Client: The target is a stress-response A/B barrel domain-containing protein from Pseudomonadota.

Target sequence: MFRHIVLTRFKPDVSEAQIAQLYDRLSALIDRHPGARGFLGGRSTSREQMERGFLHGFTIDFDDWTALQAYADDPDHRALSAELVESAIGGRDGLIVLDIEVPGQDDPAKP

Starting nanobody: QVQLVESGGGVVQPGRSLRLSCAASGFTLSGRYVGWYRQAPGKQRELVASIGASDDTKRYADSVKGRFTISRDNSKNTMYLQMNSLKPEDTAVYYCATLKDGKDDYSFYWGQGTQVTVSS

Consultant: All structures and outcomes here are computed predictions about the interface, not measurements.

Client: Does alanine in place of the binder's Tyr33 favour or disfavour binding?

Consultant: It strongly disfavours predicted binding. Tyr33, in CDR1, rests against target Ala79. The variant cannot be placed reliably, but a methyl group probably leaves the ring's space unfilled.

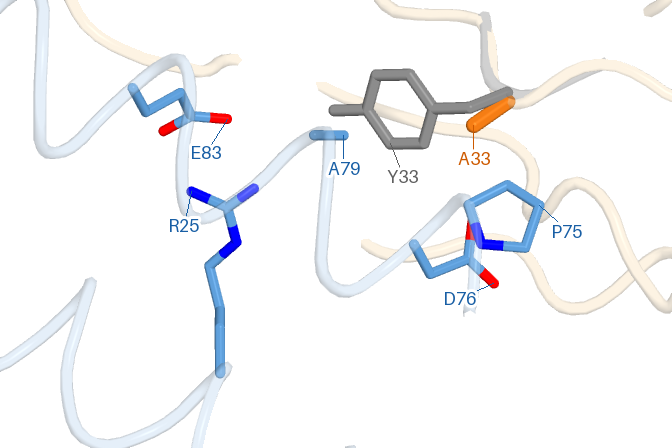
Alanine in place of Tyr33, overlaid on the earlier pose near target Ala79, with the old side chain gray, the new orange and target residues blue. In every panel, a dashed line is a polar contact in that particular model; the text follows the consensus of the predictions, so the two can differ.

Client: With tyrosine in place of Leu99, do we lose affinity?

Consultant: Yes, predicted affinity falls. This CDR3 leucine touches target Pro75, Arg78 and Ala79. The tyrosine's position is uncertain, leaving the cause unclear.

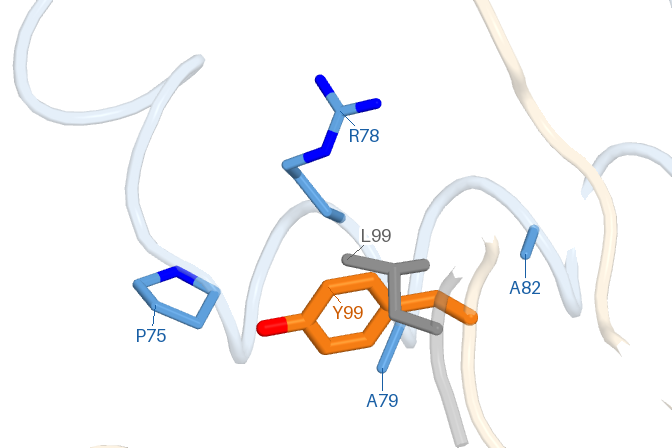
Tyrosine in place of Leu99, near target Pro75, Arg78 and Ala79.

Client: Would arginine in place of Leu99 make the binder better?

Consultant: Probably not; it looks far worse. No dependable arrangement emerges, though a positive charge beside target Arg78 may be unwelcome. The starting design remains the current lead.

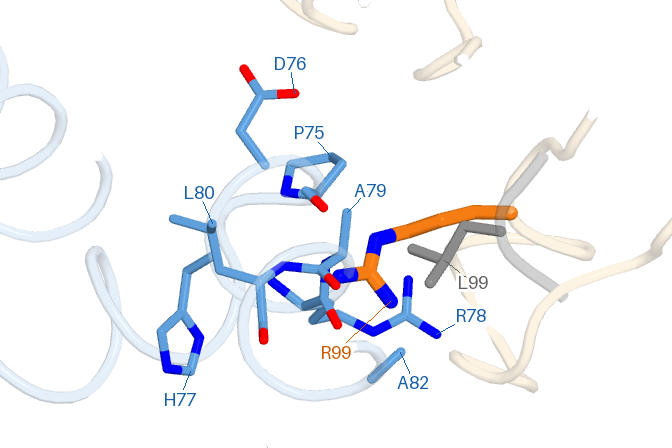
Arginine in place of Leu99, overlaid on the earlier pose near target Arg78.

Client: What affinity change is expected with phenylalanine in place of Gly52, leucine in place of Lys58 and asparagine in place of Arg59?

Consultant: An increase, making this the current lead. In CDR2, Gly52 only grazes target Asp76, whereas phenylalanine lies against Asp76 and Leu80, plausibly filling empty space. Position 59 trades a faint touch on target Ala28 for packing against Arg25, while 58 has no lasting contact either way. Binder Ser54 also gains hydrogen bonds to target Asp76. No single replacement can take the credit.

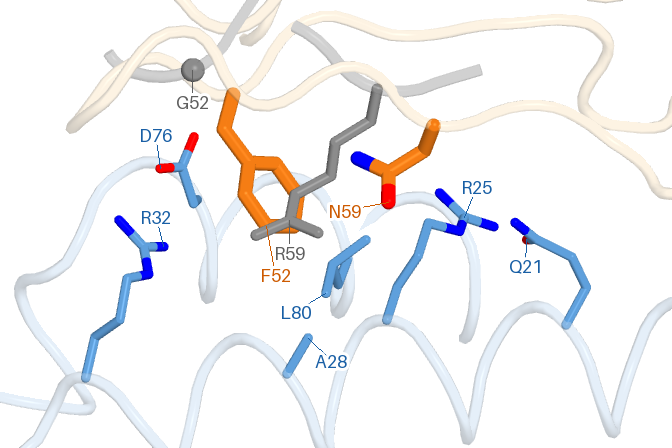
Phenylalanine in place of Gly52 and asparagine in place of Arg59, near target Arg25, Asp76 and Leu80.

Client: Should I prioritize lysine in place of both Tyr33 and Tyr106, with valine in place of Phe108?

Consultant: No, deprioritize it; predicted binding falls sharply. In the current lead these rings cover target Ala79, Ser81, Ala82, Glu83, Val85 and Arg92. Losing their broad surfaces probably hurts, though the variant's placement is unreliable.

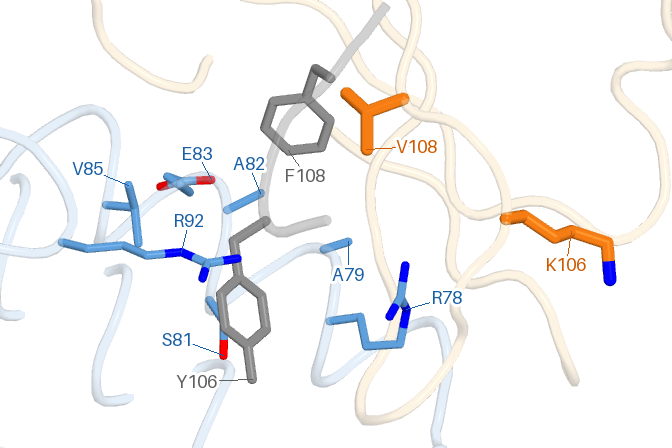
Valine in place of Phe108 and lysine in place of Tyr106, overlaid on the earlier pose near target Ala82 and Arg92.

Client: In the current lead, does tyrosine in place of Leu99 favour or disfavour binding?

Consultant: It favours predicted binding and is carried forward. Leucine touches target Pro75 and Arg78; tyrosine spans Arg78, Ala79 and Ala82, where small alanines may leave room for a ring. Binder Tyr33, Leu47 and Phe52 gain contacts too. The same replacement hurts the starting design, so its value apparently depends on the altered CDR2.

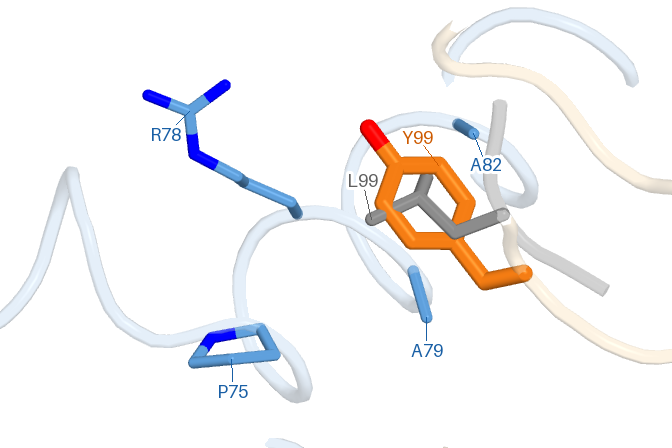
Tyrosine in place of Leu99, near target Arg78, Ala79 and Ala82.

Client: Would isoleucine in place of Phe52 improve the binder?

Consultant: Probably not; it looks much worse. The ring now reaches target Arg25, Ala28, Leu29, Asp76 and Leu80. Isoleucine yields no trustworthy pose, but the result suggests that hydrophobicity alone is insufficient.

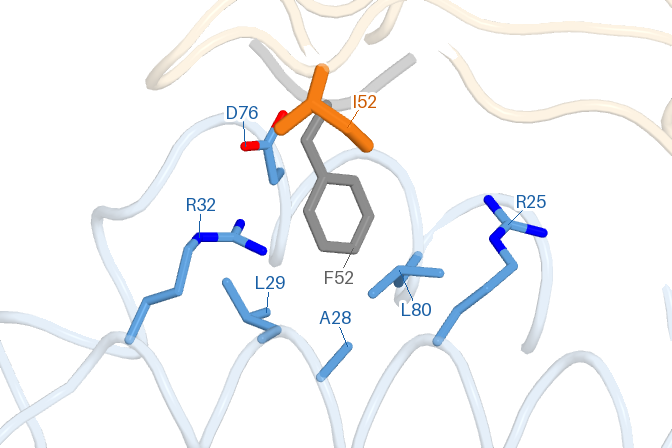
Isoleucine in place of Phe52, near target Arg25, Leu29 and Leu80.

Client: What change is expected from tryptophan in place of Tyr99 and leucine in place of Phe108?

Consultant: A decrease in predicted affinity. Tryptophan keeps target Arg78 and Ala79 but loses Ala82, while leucine retains phenylalanine's contacts with Ala79 and Ala82. Either a poorer fit at 99 or less surface at 108 could be responsible.

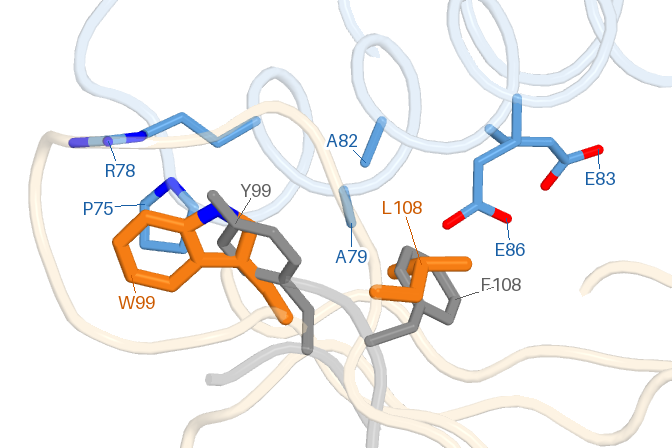
Tryptophan in place of Tyr99 and leucine in place of Phe108, near target Ala79 and Ala82.

Client: Do we lose affinity with tryptophan in place of both Thr57 and Asp101, plus aspartate in place of Asn59?

Consultant: Yes, modelled affinity falls steeply. Thr57 has no stable contact, Asn59 leans on target Arg25, and Asp101 forms a salt bridge with target Arg78. Tryptophan cannot keep that bridge, but without a reliable structure the cause stays open.

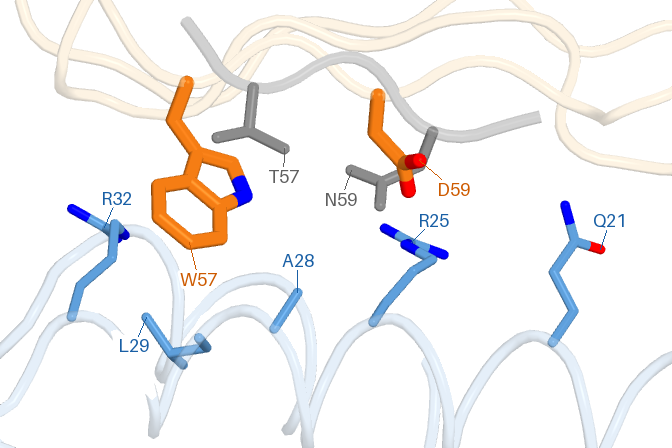
Tryptophan in place of Thr57 and aspartate in place of Asn59, near target Arg25 and Arg32.

Client: Should I prioritize aspartate in place of Phe52 with valine in place of Tyr99?

Consultant: No; predicted binding falls. Aspartate pairs with target Arg32, but sits near the like charge of Asp76 and gives up most of the ring's packing. Valine misses target Ala82. The new salt bridge apparently cannot compensate.

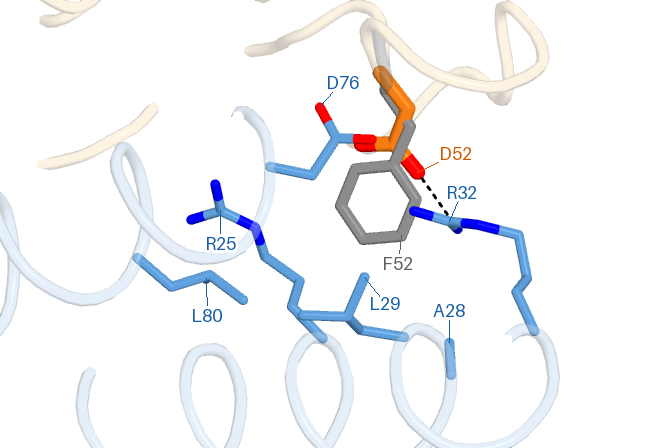
Aspartate in place of Phe52, near target Arg32 and Asp76.

Client: Is binding favoured or disfavoured by glutamate in place of Asp55, tryptophan in place of Thr57 and aspartate in place of Asn59?

Consultant: Heavily disfavoured, in the prediction. Trp57 gains packing against target Ala28, Leu29, Arg32 and Asp76, and Asp59 adds a salt bridge to target Arg25. However, position 55 loses its bridge to target Arg32, and binder Tyr33, Glu46 and Leu47 lose contacts. Those losses may outweigh the gains.

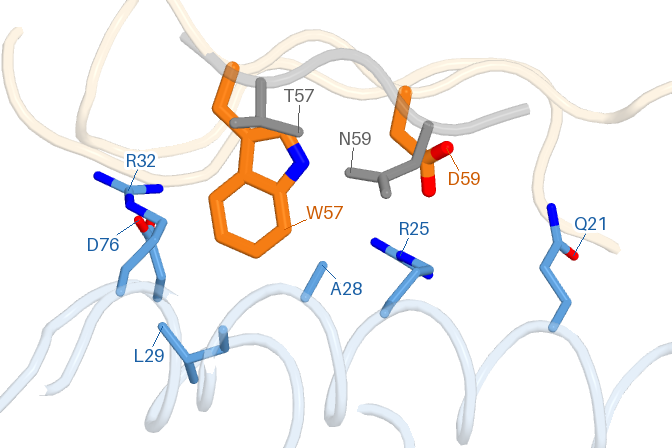
Tryptophan in place of Thr57 and aspartate in place of Asn59, near target Arg25, Arg32 and Asp76.

Client: Would methionine in place of Phe52, alanine in place of Leu58 and leucine in place of Tyr99 make a better binder?

Consultant: Probably not; it looks far worse. Met52 retains only target Asp76, Leu99 only target Arg78, and position 58 still contributes no steady contact. Thinner packing at both former ring sites is the likely cost.

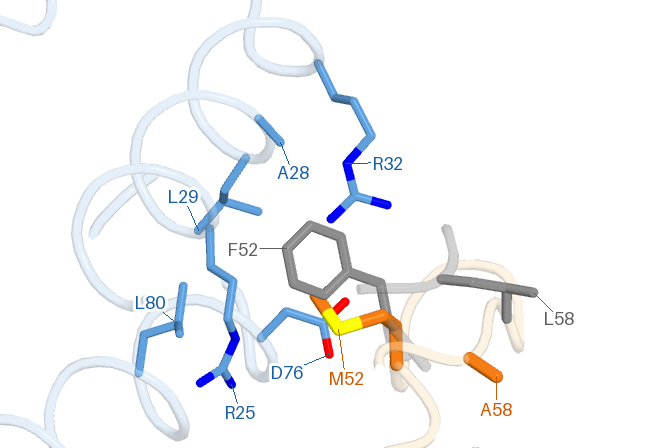
Methionine in place of Phe52 and alanine in place of Leu58, with target Arg25 and Asp76.

Client: What is expected from methionine in place of Phe52 alone?

Consultant: A large decrease in computed affinity. Methionine touches target Asp76 but loses Arg25, Ala28, Leu29 and Leu80. This trial suggests that a flexible chain cannot bridge these helical surfaces as a flat ring does.

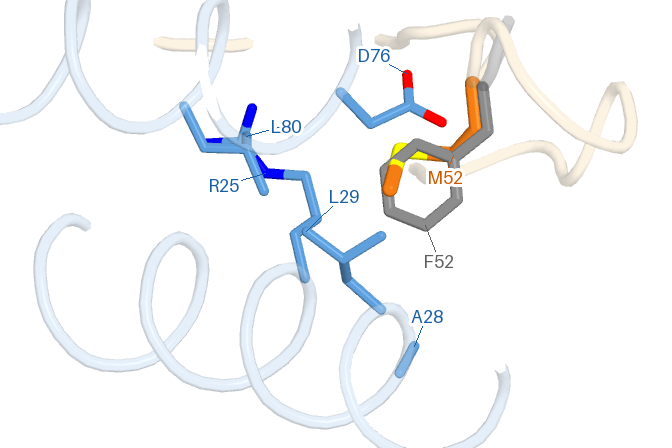
Methionine in place of Phe52, near target Leu29, Asp76 and Leu80.

Client: With threonine in place of Ser54 and arginine in place of Asn59, do we lose affinity?

Consultant: No, we are predicted to gain it, and this becomes the current lead. Position 54 exchanges hydrogen bonds to target Asp76 for one to Arg32, plus packing against Pro75 that may suit threonine's extra methyl. The restored Arg59 keeps contact with target Arg25, adds Ala28 and reaches Asp24 for a salt bridge. Binder Phe52 loses target Leu80. Either replacement could drive the gain.

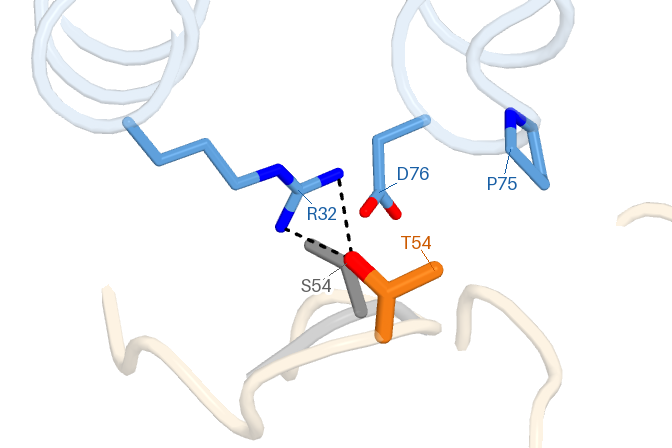
Threonine in place of Ser54, near target Arg32, Pro75 and Asp76.

Client: Should I prioritize valine in place of both Phe52 and Arg59?

Consultant: No; expected binding drops greatly. Val52 keeps only target Asp76, and Val59 loses both the packing and the bridge to target Asp24. Valine seems too short at these positions.

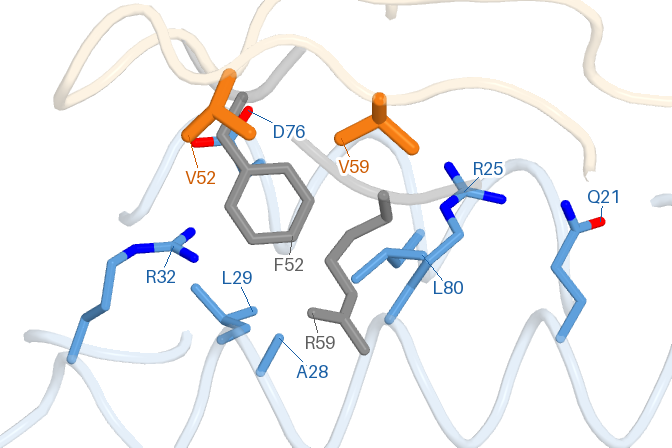
Valine in place of Phe52 and Arg59, near target Arg25, Ala28 and Asp76.

Client: Does glutamate in place of Asp55 favour or disfavour binding?

Consultant: It strongly disfavours modelled binding. Glutamate still touches target Arg32, but the salt bridge disappears, as does binder Tyr37's hydrogen bond to target Arg25. The charge is unchanged, so the extra methylene probably misplaces the carboxylate.

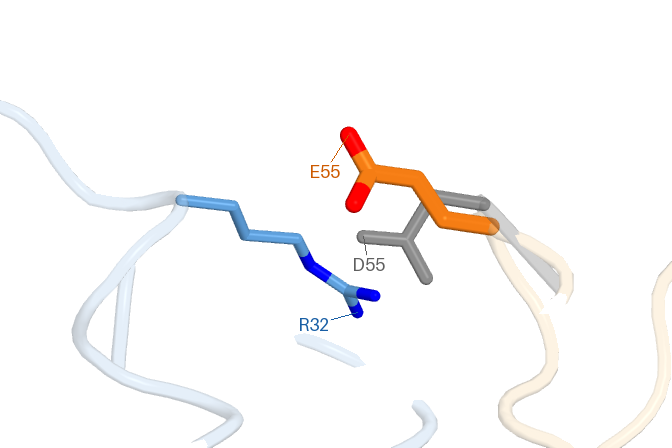
Glutamate in place of Asp55, beside target Arg32.

Client: Would phenylalanine in place of Tyr99, glutamine in place of Asp101 and tyrosine in place of Phe108 improve the binder?

Consultant: Probably not; it looks much worse. Phe99 keeps target Ala79 but loses Arg78 and Ala82. Tyr108 hydrogen-bonds to target Ala79's backbone yet packs only against Ala82. Position 101 has no persistent contact before or after. Hydroxyl placement may matter, but the effects are not separated.

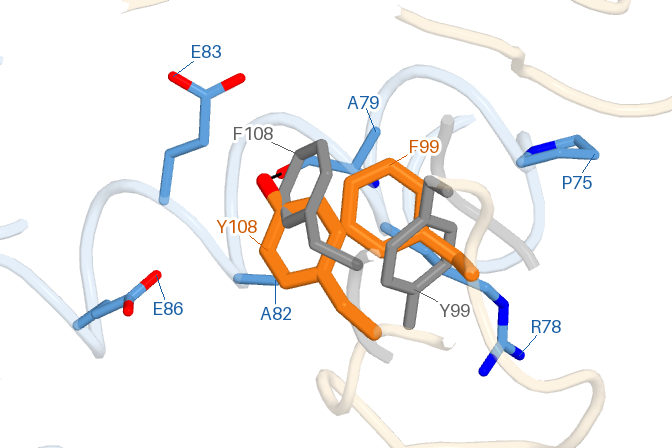
Phenylalanine in place of Tyr99 and tyrosine in place of Phe108, near target Arg78, Ala79 and Ala82.

Client: Which design comes out best?

Consultant: The one differing from the start by Phe52, Thr54, Leu58 and Tyr99. It is predicted to bind far better, with moderate confidence in its interface.

Its sequence: QVQLVESGGGVVQPGRSLRLSCAASGFTLSGRYVGWYRQAPGKQRELVASIFATDDTLRYADSVKGRFTISRDNSKNTMYLQMNSLKPEDTAVYYCATYKDGKDDYSFYWGQGTQVTVSS

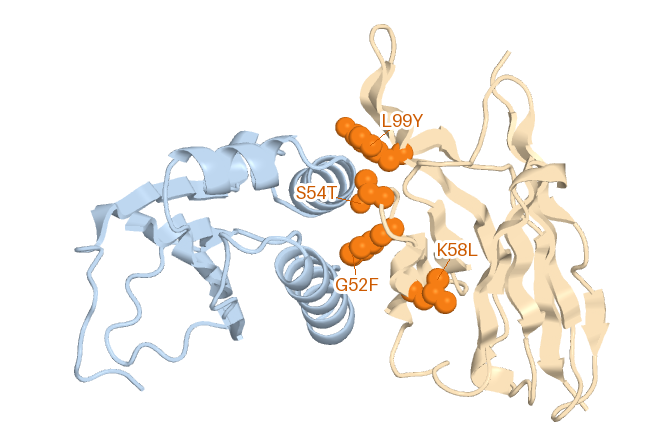
The final complex, with the target pale blue, the binder pale orange and side chains differing from the start as orange spheres.

Client: What does this target want from a binder?

Consultant: The predictions favour aromatic rings against its helices: Phe52 on target Arg25, Ala28, Leu29 and Asp76, and Tyr33, Tyr99 and Phe108 around target Ala79. Tyr99 helps only once CDR2 is altered.

They also favour well-placed polar partners: a short acid at 55 and a small hydroxyl side chain at 54 for target Arg32, and arginine at 59 for target Asp24, though 54 and 59 are never changed alone. The binder's framework contributes too, with Tyr37 hydrogen-bonding to target Arg25 and Glu83.

They argue against replacing the ring at 52 with an aliphatic chain, shrinking Tyr33, putting arginine at 99 or lengthening Asp55, and against accepting a new salt bridge at the expense of established packing.